# Mutating a minibinder against a SpoVT-AbrB domain protein

The target is a SpoVT-AbrB domain-containing protein from Actinomycetes.

Target sequence: MTERPTPLFSPPTPQPPPPLTTIDATPKLDDTELLLSTGIVDHSGRAPARKLLHALDWRPGQATTARLRGHAITIGLDPDSPHRIDTRHQVLIPAGLRDLTGIRIGDTVVLLGAPQRQLLIVYPIRALTALLAEPTDRITGLSGSGP

Starting binder: MSLEEQFDELSKEYSPAKAIVILGMAIQLAAGKSPQPFWLIMKKIGEENGIPVVEPEFEYENKSKEDAERLAAEALRRIFRERRRR

In silico complex, binder last:
């Protein structure tokens, strides 16, 4: 798969763009540092993620956006999104994406935090089949670029 | 079969990072909600393999450790025997 262009700075540069994660306030992490958690989707479509958000250095009030990547949902920071991390450190899984992935209110989902990529990944039950079918070292949701 | 043994079996086919995610998902399928007693074991396995496991924020329901391990093992064995659809 070709490397995605870095979105941050306008025109093509003669050198590879810097990784976005190297500028964040979080401690330096290697590419294999991933954090696994679980959460229950509440009646408003939000999942609690306090410890993962702390590791990502994402704070209440920051805006997030979600997109479908394969059978998983990736969540990243996006200042232009109307959806904010709340003071209870919950992240929204938008209803349209819940419908597409079969996530219902009250479901437990597996969460994967990738601090160096600045991503939070939501795995519904149906993503298990995709994980089993992929190459042995690939994790769905991490195969793409950041938001 | 213990969670450690289930992880070892998954690791015959998958990387440790992928094996931990698969095991976590199998536990969720078996338990419906996160059984908190397993997260201490999962955390140990993850630390030994470079994948920190963060304990869940809430408990809504507990199952016995033995029940959840049995159901997770059954879910994994079923998935492996059925393999992908042809």
């Amino acid at each position: 798969m070709t490397e995605r262009p870095t979105p941050l700075f306008s025109p093509p540069t003669p050198q590879p763009p810097p990784p976005l994660t190297t500028i964040d306030a979080t401690p330096k992490l290697d590419d294999t540092e991933l954090l696994l958690s679980t959460g229950i989707v509440d009646h408003s479509g939000r999942a609690p993620a306090r410890k993962l958000l702390h590791a990502l250095d994402w704070r209440p009030g920051q805006a997030t956006t979600a997109r479908l990547r394969g059978h998983a949902i990736t969540i990243g920071l996006d200042p232009d999104s109307p959806h904010r991390i709340d003071t209870r450190h919950q992240v929204l899984i938008p209803a349209g994406l819940r419908d597409l992935t079969g996530i219902r209110i009250g479901d437990t989902v597996v969460l994967l935090g990738a601090p160096q990529r600045q991503l939070l990944i939501v795995y519904p039950i149906r993503a298990l089949t995709a994980l089993l079918a992929e190459p042995t070292d690939r994790i769905t949701g991490l195969s793409g670029s950041g938001p | 079969m213990s969670l450690e043994e289930q992880f070892d079996e998954l690791s015959k086919e998958y990387s440790p990072a992928k094996a931990i995610v698969i095991l976590g998902m199998a536990i969720q399928l078996a338990a419906g909600k996160s059984p908190q007693p397993f997260w201490l074991i999962m955390k140990k396995i993850g630390e030994e393999n470079g994948i920190p496991v963060v304990e869940p924020e809430f408990e809504y329901e507990n199952k016995s450790k033995e029940d959840a391990e049995r159901l997770a093992a059954e879910a994994l064995r079923r998935i492996f025997r059925e393999r992908r659809r042809r």

Every structure and outcome here comes from a model's prediction, not from an experiment.

## 1. Is it true that Ser15 to Val with Gln28 to Arg weakens binding?

Yes, this candidate is predicted to bind more poorly than its parent, the starting design. Binder position 15 sits in a loop and position 28 in the second helix. Neither design can be placed reliably on the target, so no contacts explain the drop.

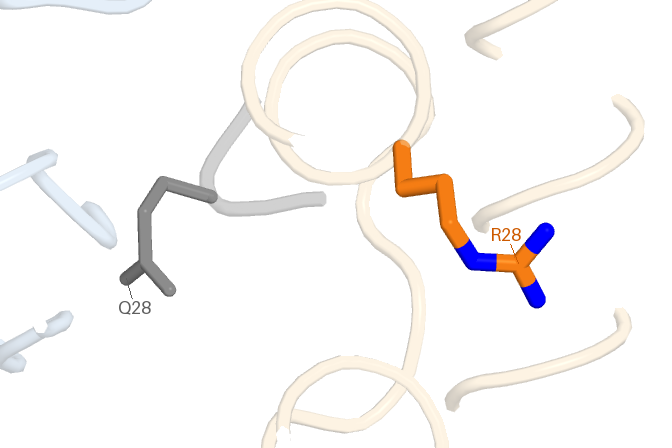
Gln28 to Arg, old binder laid onto the new pose, with the old side chain gray, the new one orange, and no target residues (blue in these close-ups) near enough to draw. These views use one predicted model apiece and draw its polar contacts as dashes; only those that persist from model to model count as bonds in the text.

## 2. Does Ile41 to Arg leave binding better or worse?

Worse, in the prediction. The mutation puts a long, positive side chain in place of a hydrophobic one on the binder's first strand, and the pose remains uncertain.

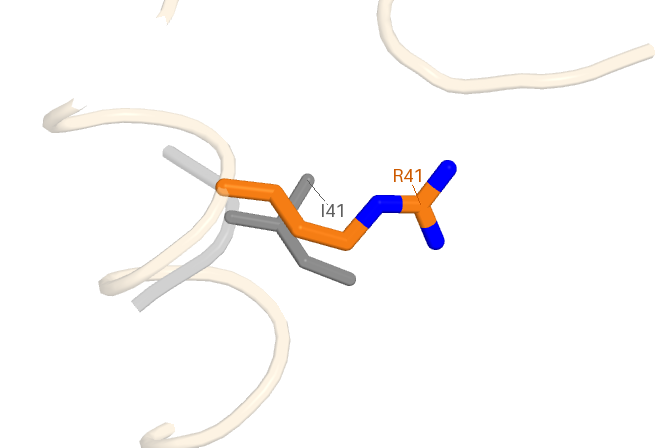
Ile41 to Arg, with no target residue close enough to show.

## 3. How does Glu13 to Tyr compare with the parent?

Its predicted affinity falls short. The binder's first helix trades an acid for an aromatic ring, with no dependable pose to interpret.

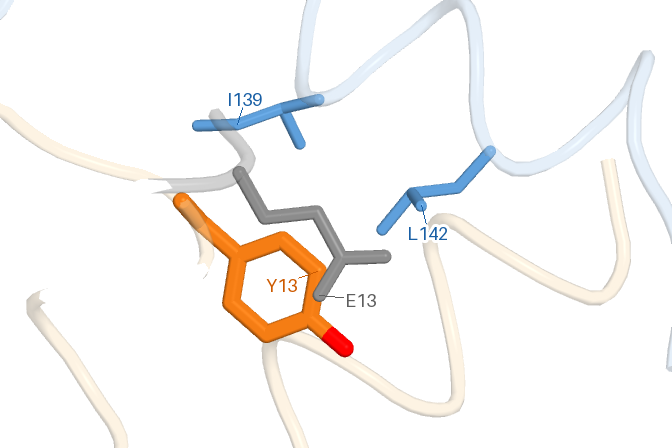
Glu13 to Tyr near target Ile139 and Leu142, old binder laid onto the new pose.

## 4. Would a colleague be right to expect weaker binding from Lys18 to Gln with Ile79 to Leu?

The model agrees with the colleague. The binder's second helix loses a charge and a hydrophobic side chain in its third changes shape. The pose is still unresolved, and the two effects cannot be separated.

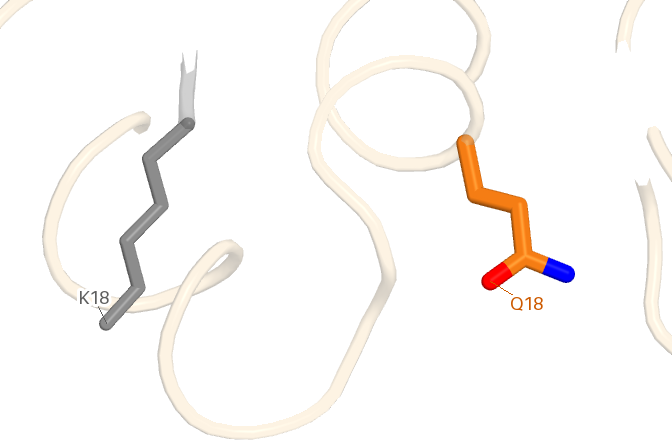
Lys18 to Gln, old binder laid onto the new pose, with no target residue in range.

## 5. Does Val21 to Ala help or hurt?

It hurts predicted binding. Alanine offers less hydrophobic surface on the binder's second helix, but without a trustworthy pose that is only a possible cause.

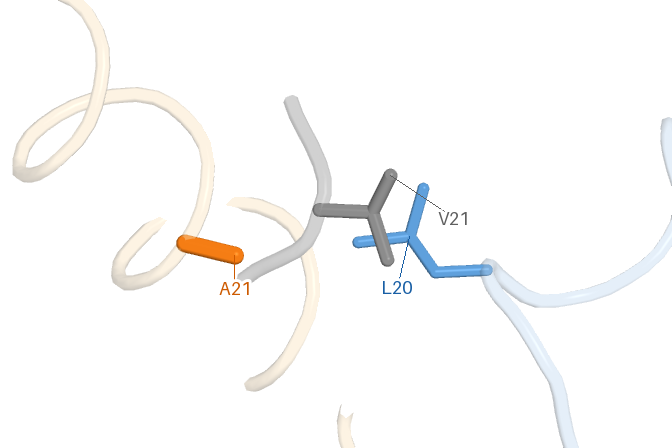
Val21 to Ala near target Leu20, old binder laid onto the new pose.

## 6. How does Leu29 to Phe with Met42 to Glu measure up?

It trails the parent in computed affinity. A ring on the binder's second helix and an acid on its first strand leave the placement as unclear as before. The starting design stays the parent.

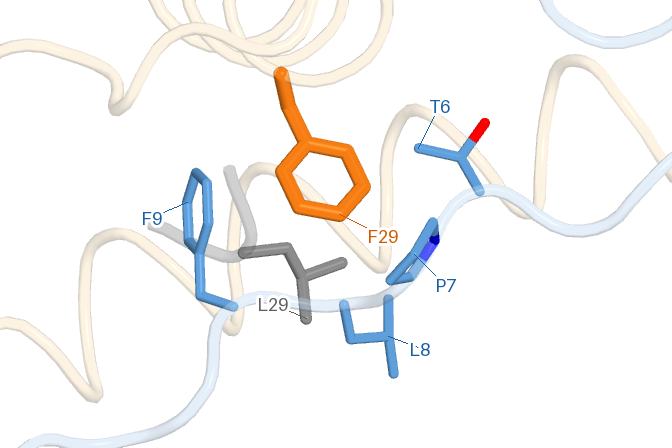
Leu29 to Phe near target Thr6, Pro7, Leu8 and Phe9, old binder laid onto the new pose.

## 7. Is it true that the Ile20 to Leu candidate binds more poorly?

No, it is predicted to bind more strongly, and a credible pose appears. Leu20, on the binder's second helix, rests against Leu36 on a target strand. Leucine branches farther from the backbone than isoleucine and generally suits helices better, either of which may help it fit. This candidate becomes the parent.

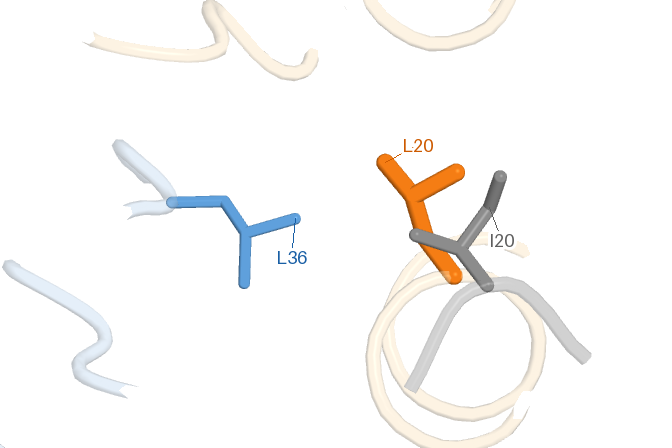
Ile20 to Leu beside target Leu36.

## 8. Is binding better or worse with Glu13 to Tyr and Ile41 to Arg together?

The model says worse. In the parent, binder Glu13 only grazes target Thr136, and Ile41 has no consistent partner. The candidate loses its reliable pose, which such sparse contacts do not explain.

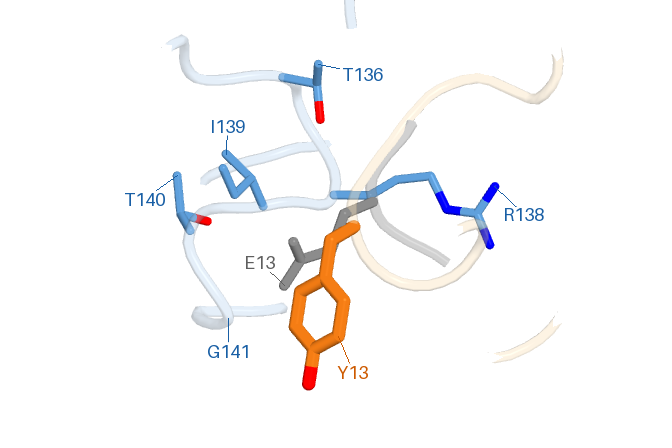
Glu13 to Tyr near target Thr136, Arg138 and Ile139.

## 9. Where does Met25 to Leu with Leu40 to Phe stand against the parent?

It comes out ahead in predicted affinity. Met25, on the binder's second helix, lies against a hydrophobic patch made of target Val110, Tyr123, Ile125, Ala127, Leu128 and Leu131. Leu25 meets a smaller part of it: Val110, Tyr123 and Leu128. Position 40, on the first strand, has no lasting target contact before or after.

Elsewhere, binder Lys18 gains a salt bridge to target Glu134, while binder Tyr14 and Val54 lose some packing. The less flexible leucine may suit the patch, though neither mutation can take the credit alone. Both carry forward.

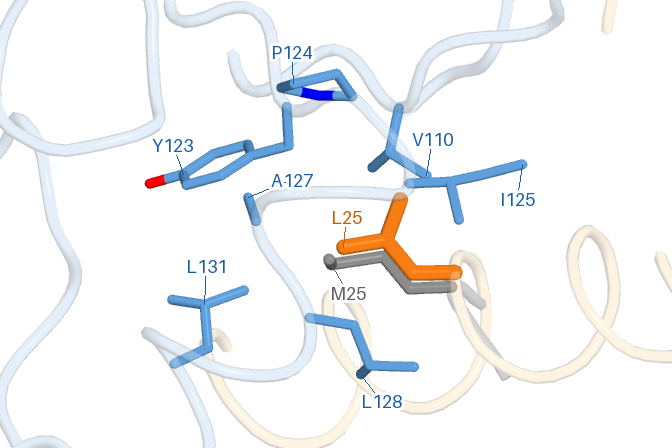
Met25 to Leu near target Val110, Tyr123 and Leu128, old binder laid onto the new pose.

## 10. Should we expect weaker binding from Val53 to Tyr with Tyr60 to Phe?

Yes, according to the model. Both sit on the binder's second strand. Tyr53 touches target Leu36 just as valine does, and position 60 makes no regular contact either way. Binder Val54 regains target Leu35 and Leu52, but binder Trp39 loses Leu36 and Pro52 loses Leu35. The bigger ring may be rearranging its neighbors without adding a partner.

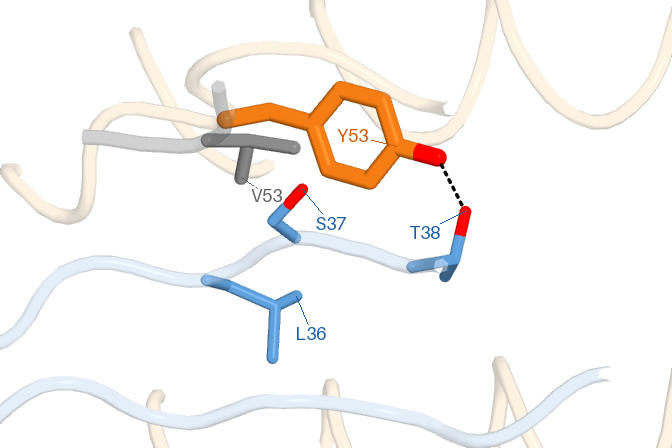
Val53 to Tyr near target Leu36, Ser37 and Thr38.

## 11. With Tyr14 to Phe and Trp39 to Tyr, is the binder's grip tighter or looser?

Tighter, the model predicts. In its loop, binder Phe14 still leans on target Leu132 but gives up tyrosine's hydrogen bond to that residue's backbone. On the binder's first strand, Trp39 touches target Leu36 and Thr38, whereas Tyr39 has no stable partner.

Neighboring Phe38 now covers target Leu36, Ser37 and Thr38, perhaps using room the tryptophan frees. This may outweigh the packing lost by binder Lys18, Val21 and Pro52. The pair carries forward.

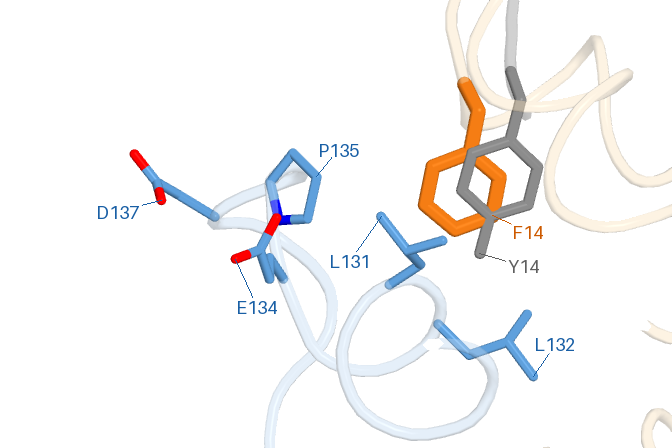
Tyr14 to Phe near target Leu131, Leu132 and Glu134.

## 12. How does Lys18 to Gln alone compare?

It falls far short in predicted affinity and no longer has a convincing pose. Binder Lys18 packs against target Leu131, hydrogen bonds to its backbone and forms a salt bridge with Glu134. Glutamine can hydrogen bond too, but it is shorter and neutral. The end of this target helix, where backbone carbonyls are exposed, probably favors lysine's reach and positive charge.

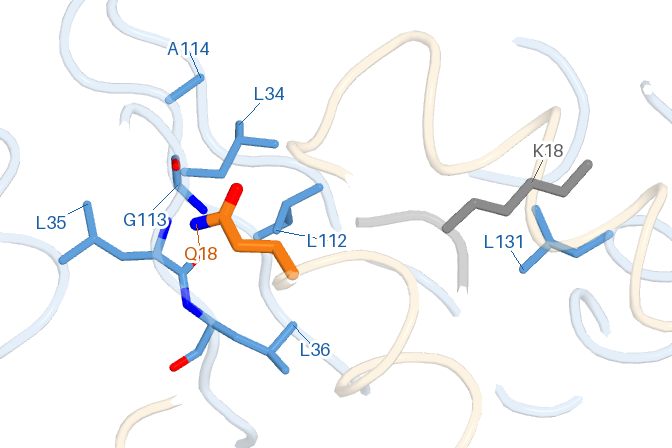
Lys18 to Gln with target Leu36, Leu112 and Leu131, variant laid onto the earlier design's pose.

## 13. Is it true that Phe14 to Tyr with Gln28 to Tyr weakens binding?

Yes, the predicted loss is large. Binder Tyr14 restores the hydrogen bond to the backbone of target Leu132. Tyr28 loses glutamine's hydrogen bond to target Thr108 and instead presses against Asp107, Thr108 and Ile125.

Binder Lys18 and Val21 gain contacts, but Phe38 loses its hold on target Leu36, Ser37 and Thr38. Since earlier parents tolerate Tyr14, the bulk at position 28 is a plausible cause, though it is not tested alone.

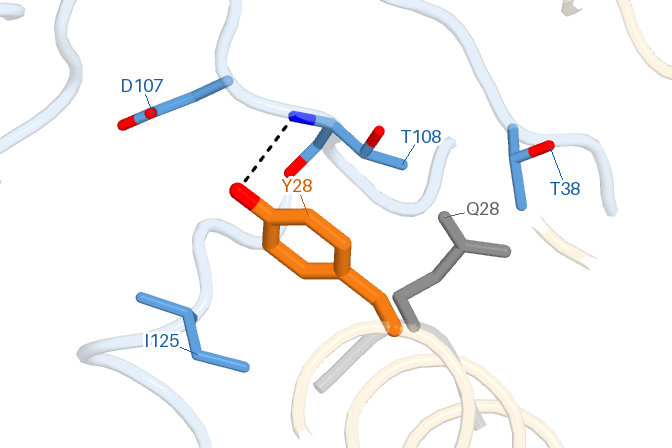
Gln28 to Tyr near target Thr38, Asp107, Thr108 and Ile125.

## 14. Is the binder better or worse off with Leu25 to Phe and Pro35 to Ala?

Far worse in predicted binding, with no reliable pose left. In the parent, Leu25 nestles among target Val110, Tyr123, Ile125, Ala127 and Leu128, while Pro35, in a loop, touches target Thr38 and Ile40. A rigid ring may crowd a patch that accepts methionine and leucine, and alanine may loosen the loop. Either could be responsible.

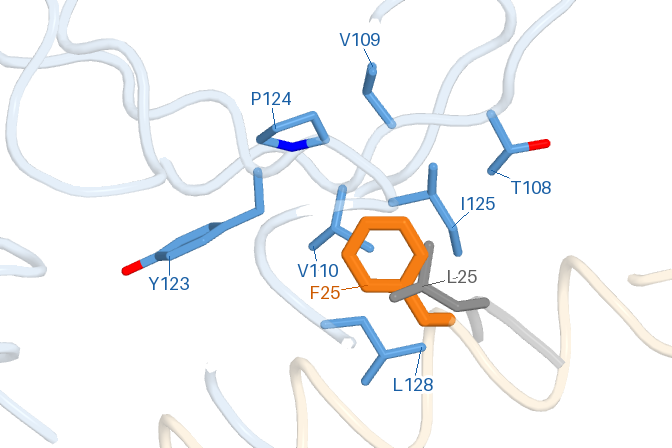
Leu25 to Phe near target Val110, Tyr123, Ile125 and Leu128.

## 15. How does Ile41 to Arg compare with the current parent?

It outperforms the parent in the model and carries forward. Where isoleucine has no steady partner, binder Arg41 lies against target Leu35, presumably through its hydrocarbon stem.

The pose also shifts. Binder Phe14 reaches target Thr136, Ser15 reaches Asp137, and Lys18 hydrogen bonds to the backbone of Pro135, while binder Ile22, Leu25 and Ile51 shed some packing. The same mutation lowers predicted binding in the starting design, so its value seems to depend on the rest of the binder.

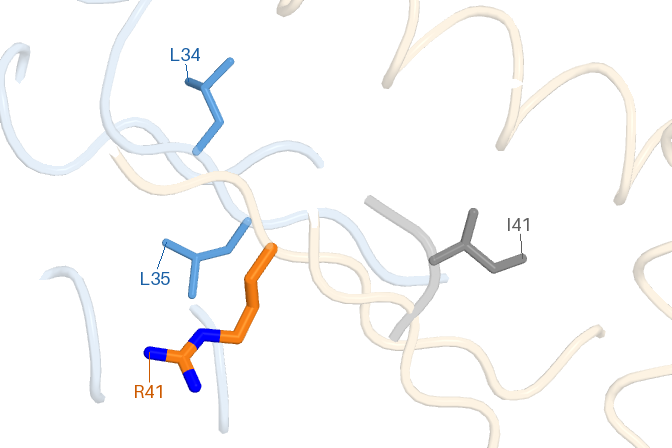
Ile41 to Arg beside target Leu34 and Leu35, old binder laid onto the new pose.

## 16. Would a colleague be right that Glu13 to Ser with Phe14 to Ala binds more poorly?

Yes, predicted binding drops sharply and the pose becomes uncertain. Binder Glu13 merely brushes target Thr136, but Phe14 covers both Leu132 and Thr136. Losing that ring is the likelier cause, although the two mutations are not separated.

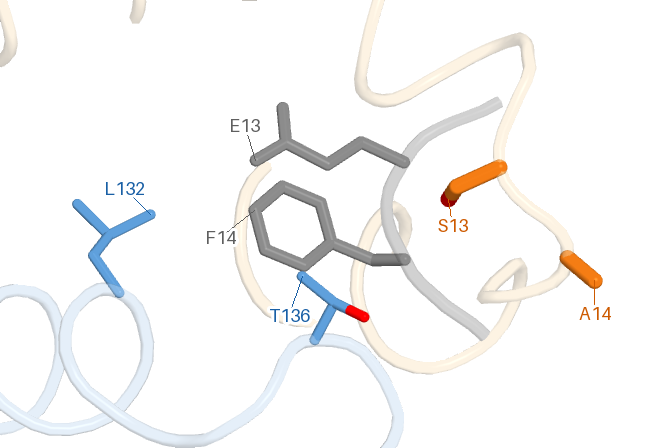
Phe14 to Ala and Glu13 to Ser near target Leu132 and Thr136, variant laid onto the earlier design's pose.

## 17. Does Glu13 to Tyr help or hurt this parent?

It hurts predicted binding. Binder position 13 swaps a glancing contact with target Thr136 for one with Asp137. Binder Ser15, Pro16 and Ala17 pick up target Asp30, but Lys18 loses its packing on target Arg138 and its hydrogen bonds to the backbone of Glu134 and Pro135. The ring seems to add little, and here it may unsettle the lysine.

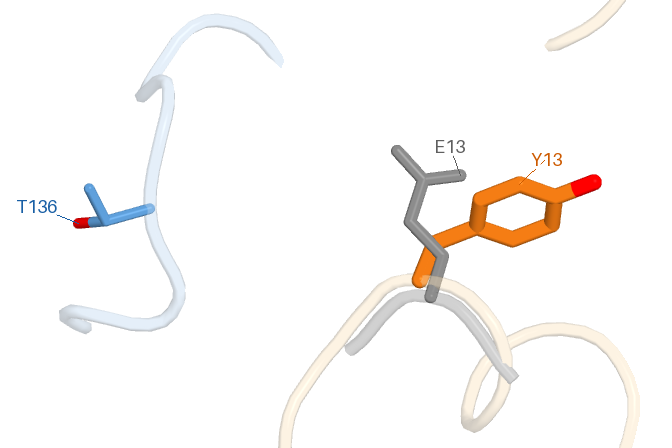
Glu13 to Tyr near target Thr136.

## 18. How does Leu29 to Glu with Met42 to Ala measure up?

It falls short in computed affinity. Binder Glu29 keeps leucine's contact with target Ile125 and adds Leu128, but puts a charge against hydrophobic side chains. Ala42 keeps the backbone hydrogen bond to target Leu34 but loses methionine's packing there. Binder Gln36 also loses its hydrogen bond to target Thr38. Either mutation could account for the decline.

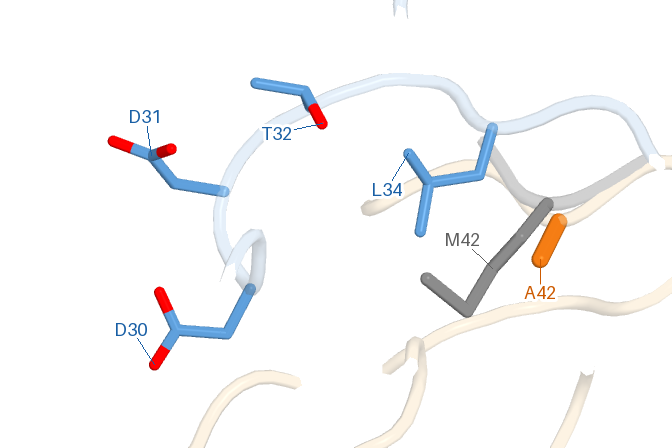
Met42 to Ala near target Asp30, Asp31, Thr32 and Leu34.

## What this target wants from a binder

The best design is candidate 15, which has a confidently modelled interface and is predicted to bind far better than the start. It carries Tyr14 to Phe, Ile20 to Leu, Met25 to Leu, Trp39 to Tyr, Leu40 to Phe and Ile41 to Arg.

Final binder: MSLEEQFDELSKEFSPAKALVILGLAIQLAAGKSPQPFYFRMKKIGEENGIPVVEPEFEYENKSKEDAERLAAEALRRIFRERRRR

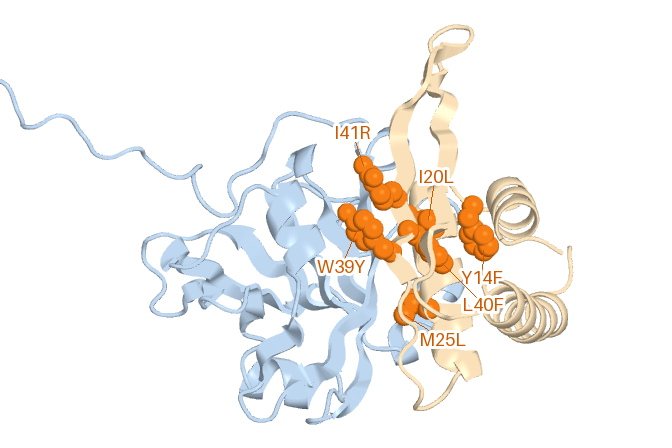
The final complex, with the target pale blue, the binder pale orange and side chains that differ from the start as orange spheres.

The predictions favor a strand that pairs with the target's own. Binder Phe40, Met42 and Lys44 form backbone hydrogen bonds with target Leu36, Leu34 and Thr32, respectively. Aromatic or long side chains at binder positions 38 to 42 cover the target's run of leucines from 34 to 36.

They also favor aliphatic side chains along the binder's second helix. Leu20 meets target Leu36, while binder Val21, Ile22, Leu25 and Leu29 cover the patch around target Val110, Tyr123, Ile125 and Leu128. Near the end of the target helix bordering that patch, the model prefers a ring at binder position 14 against target Leu132. The clearest single preference is lysine at 18, which hydrogen bonds to the target backbone from Leu131 into the following loop.

The predictions argue against glutamine at binder position 18 and tyrosine at 13. On the weaker evidence of paired mutations, they also discourage rings at 25, 28 and 53, a charge at 29, and alanine at 14, 35 and 42.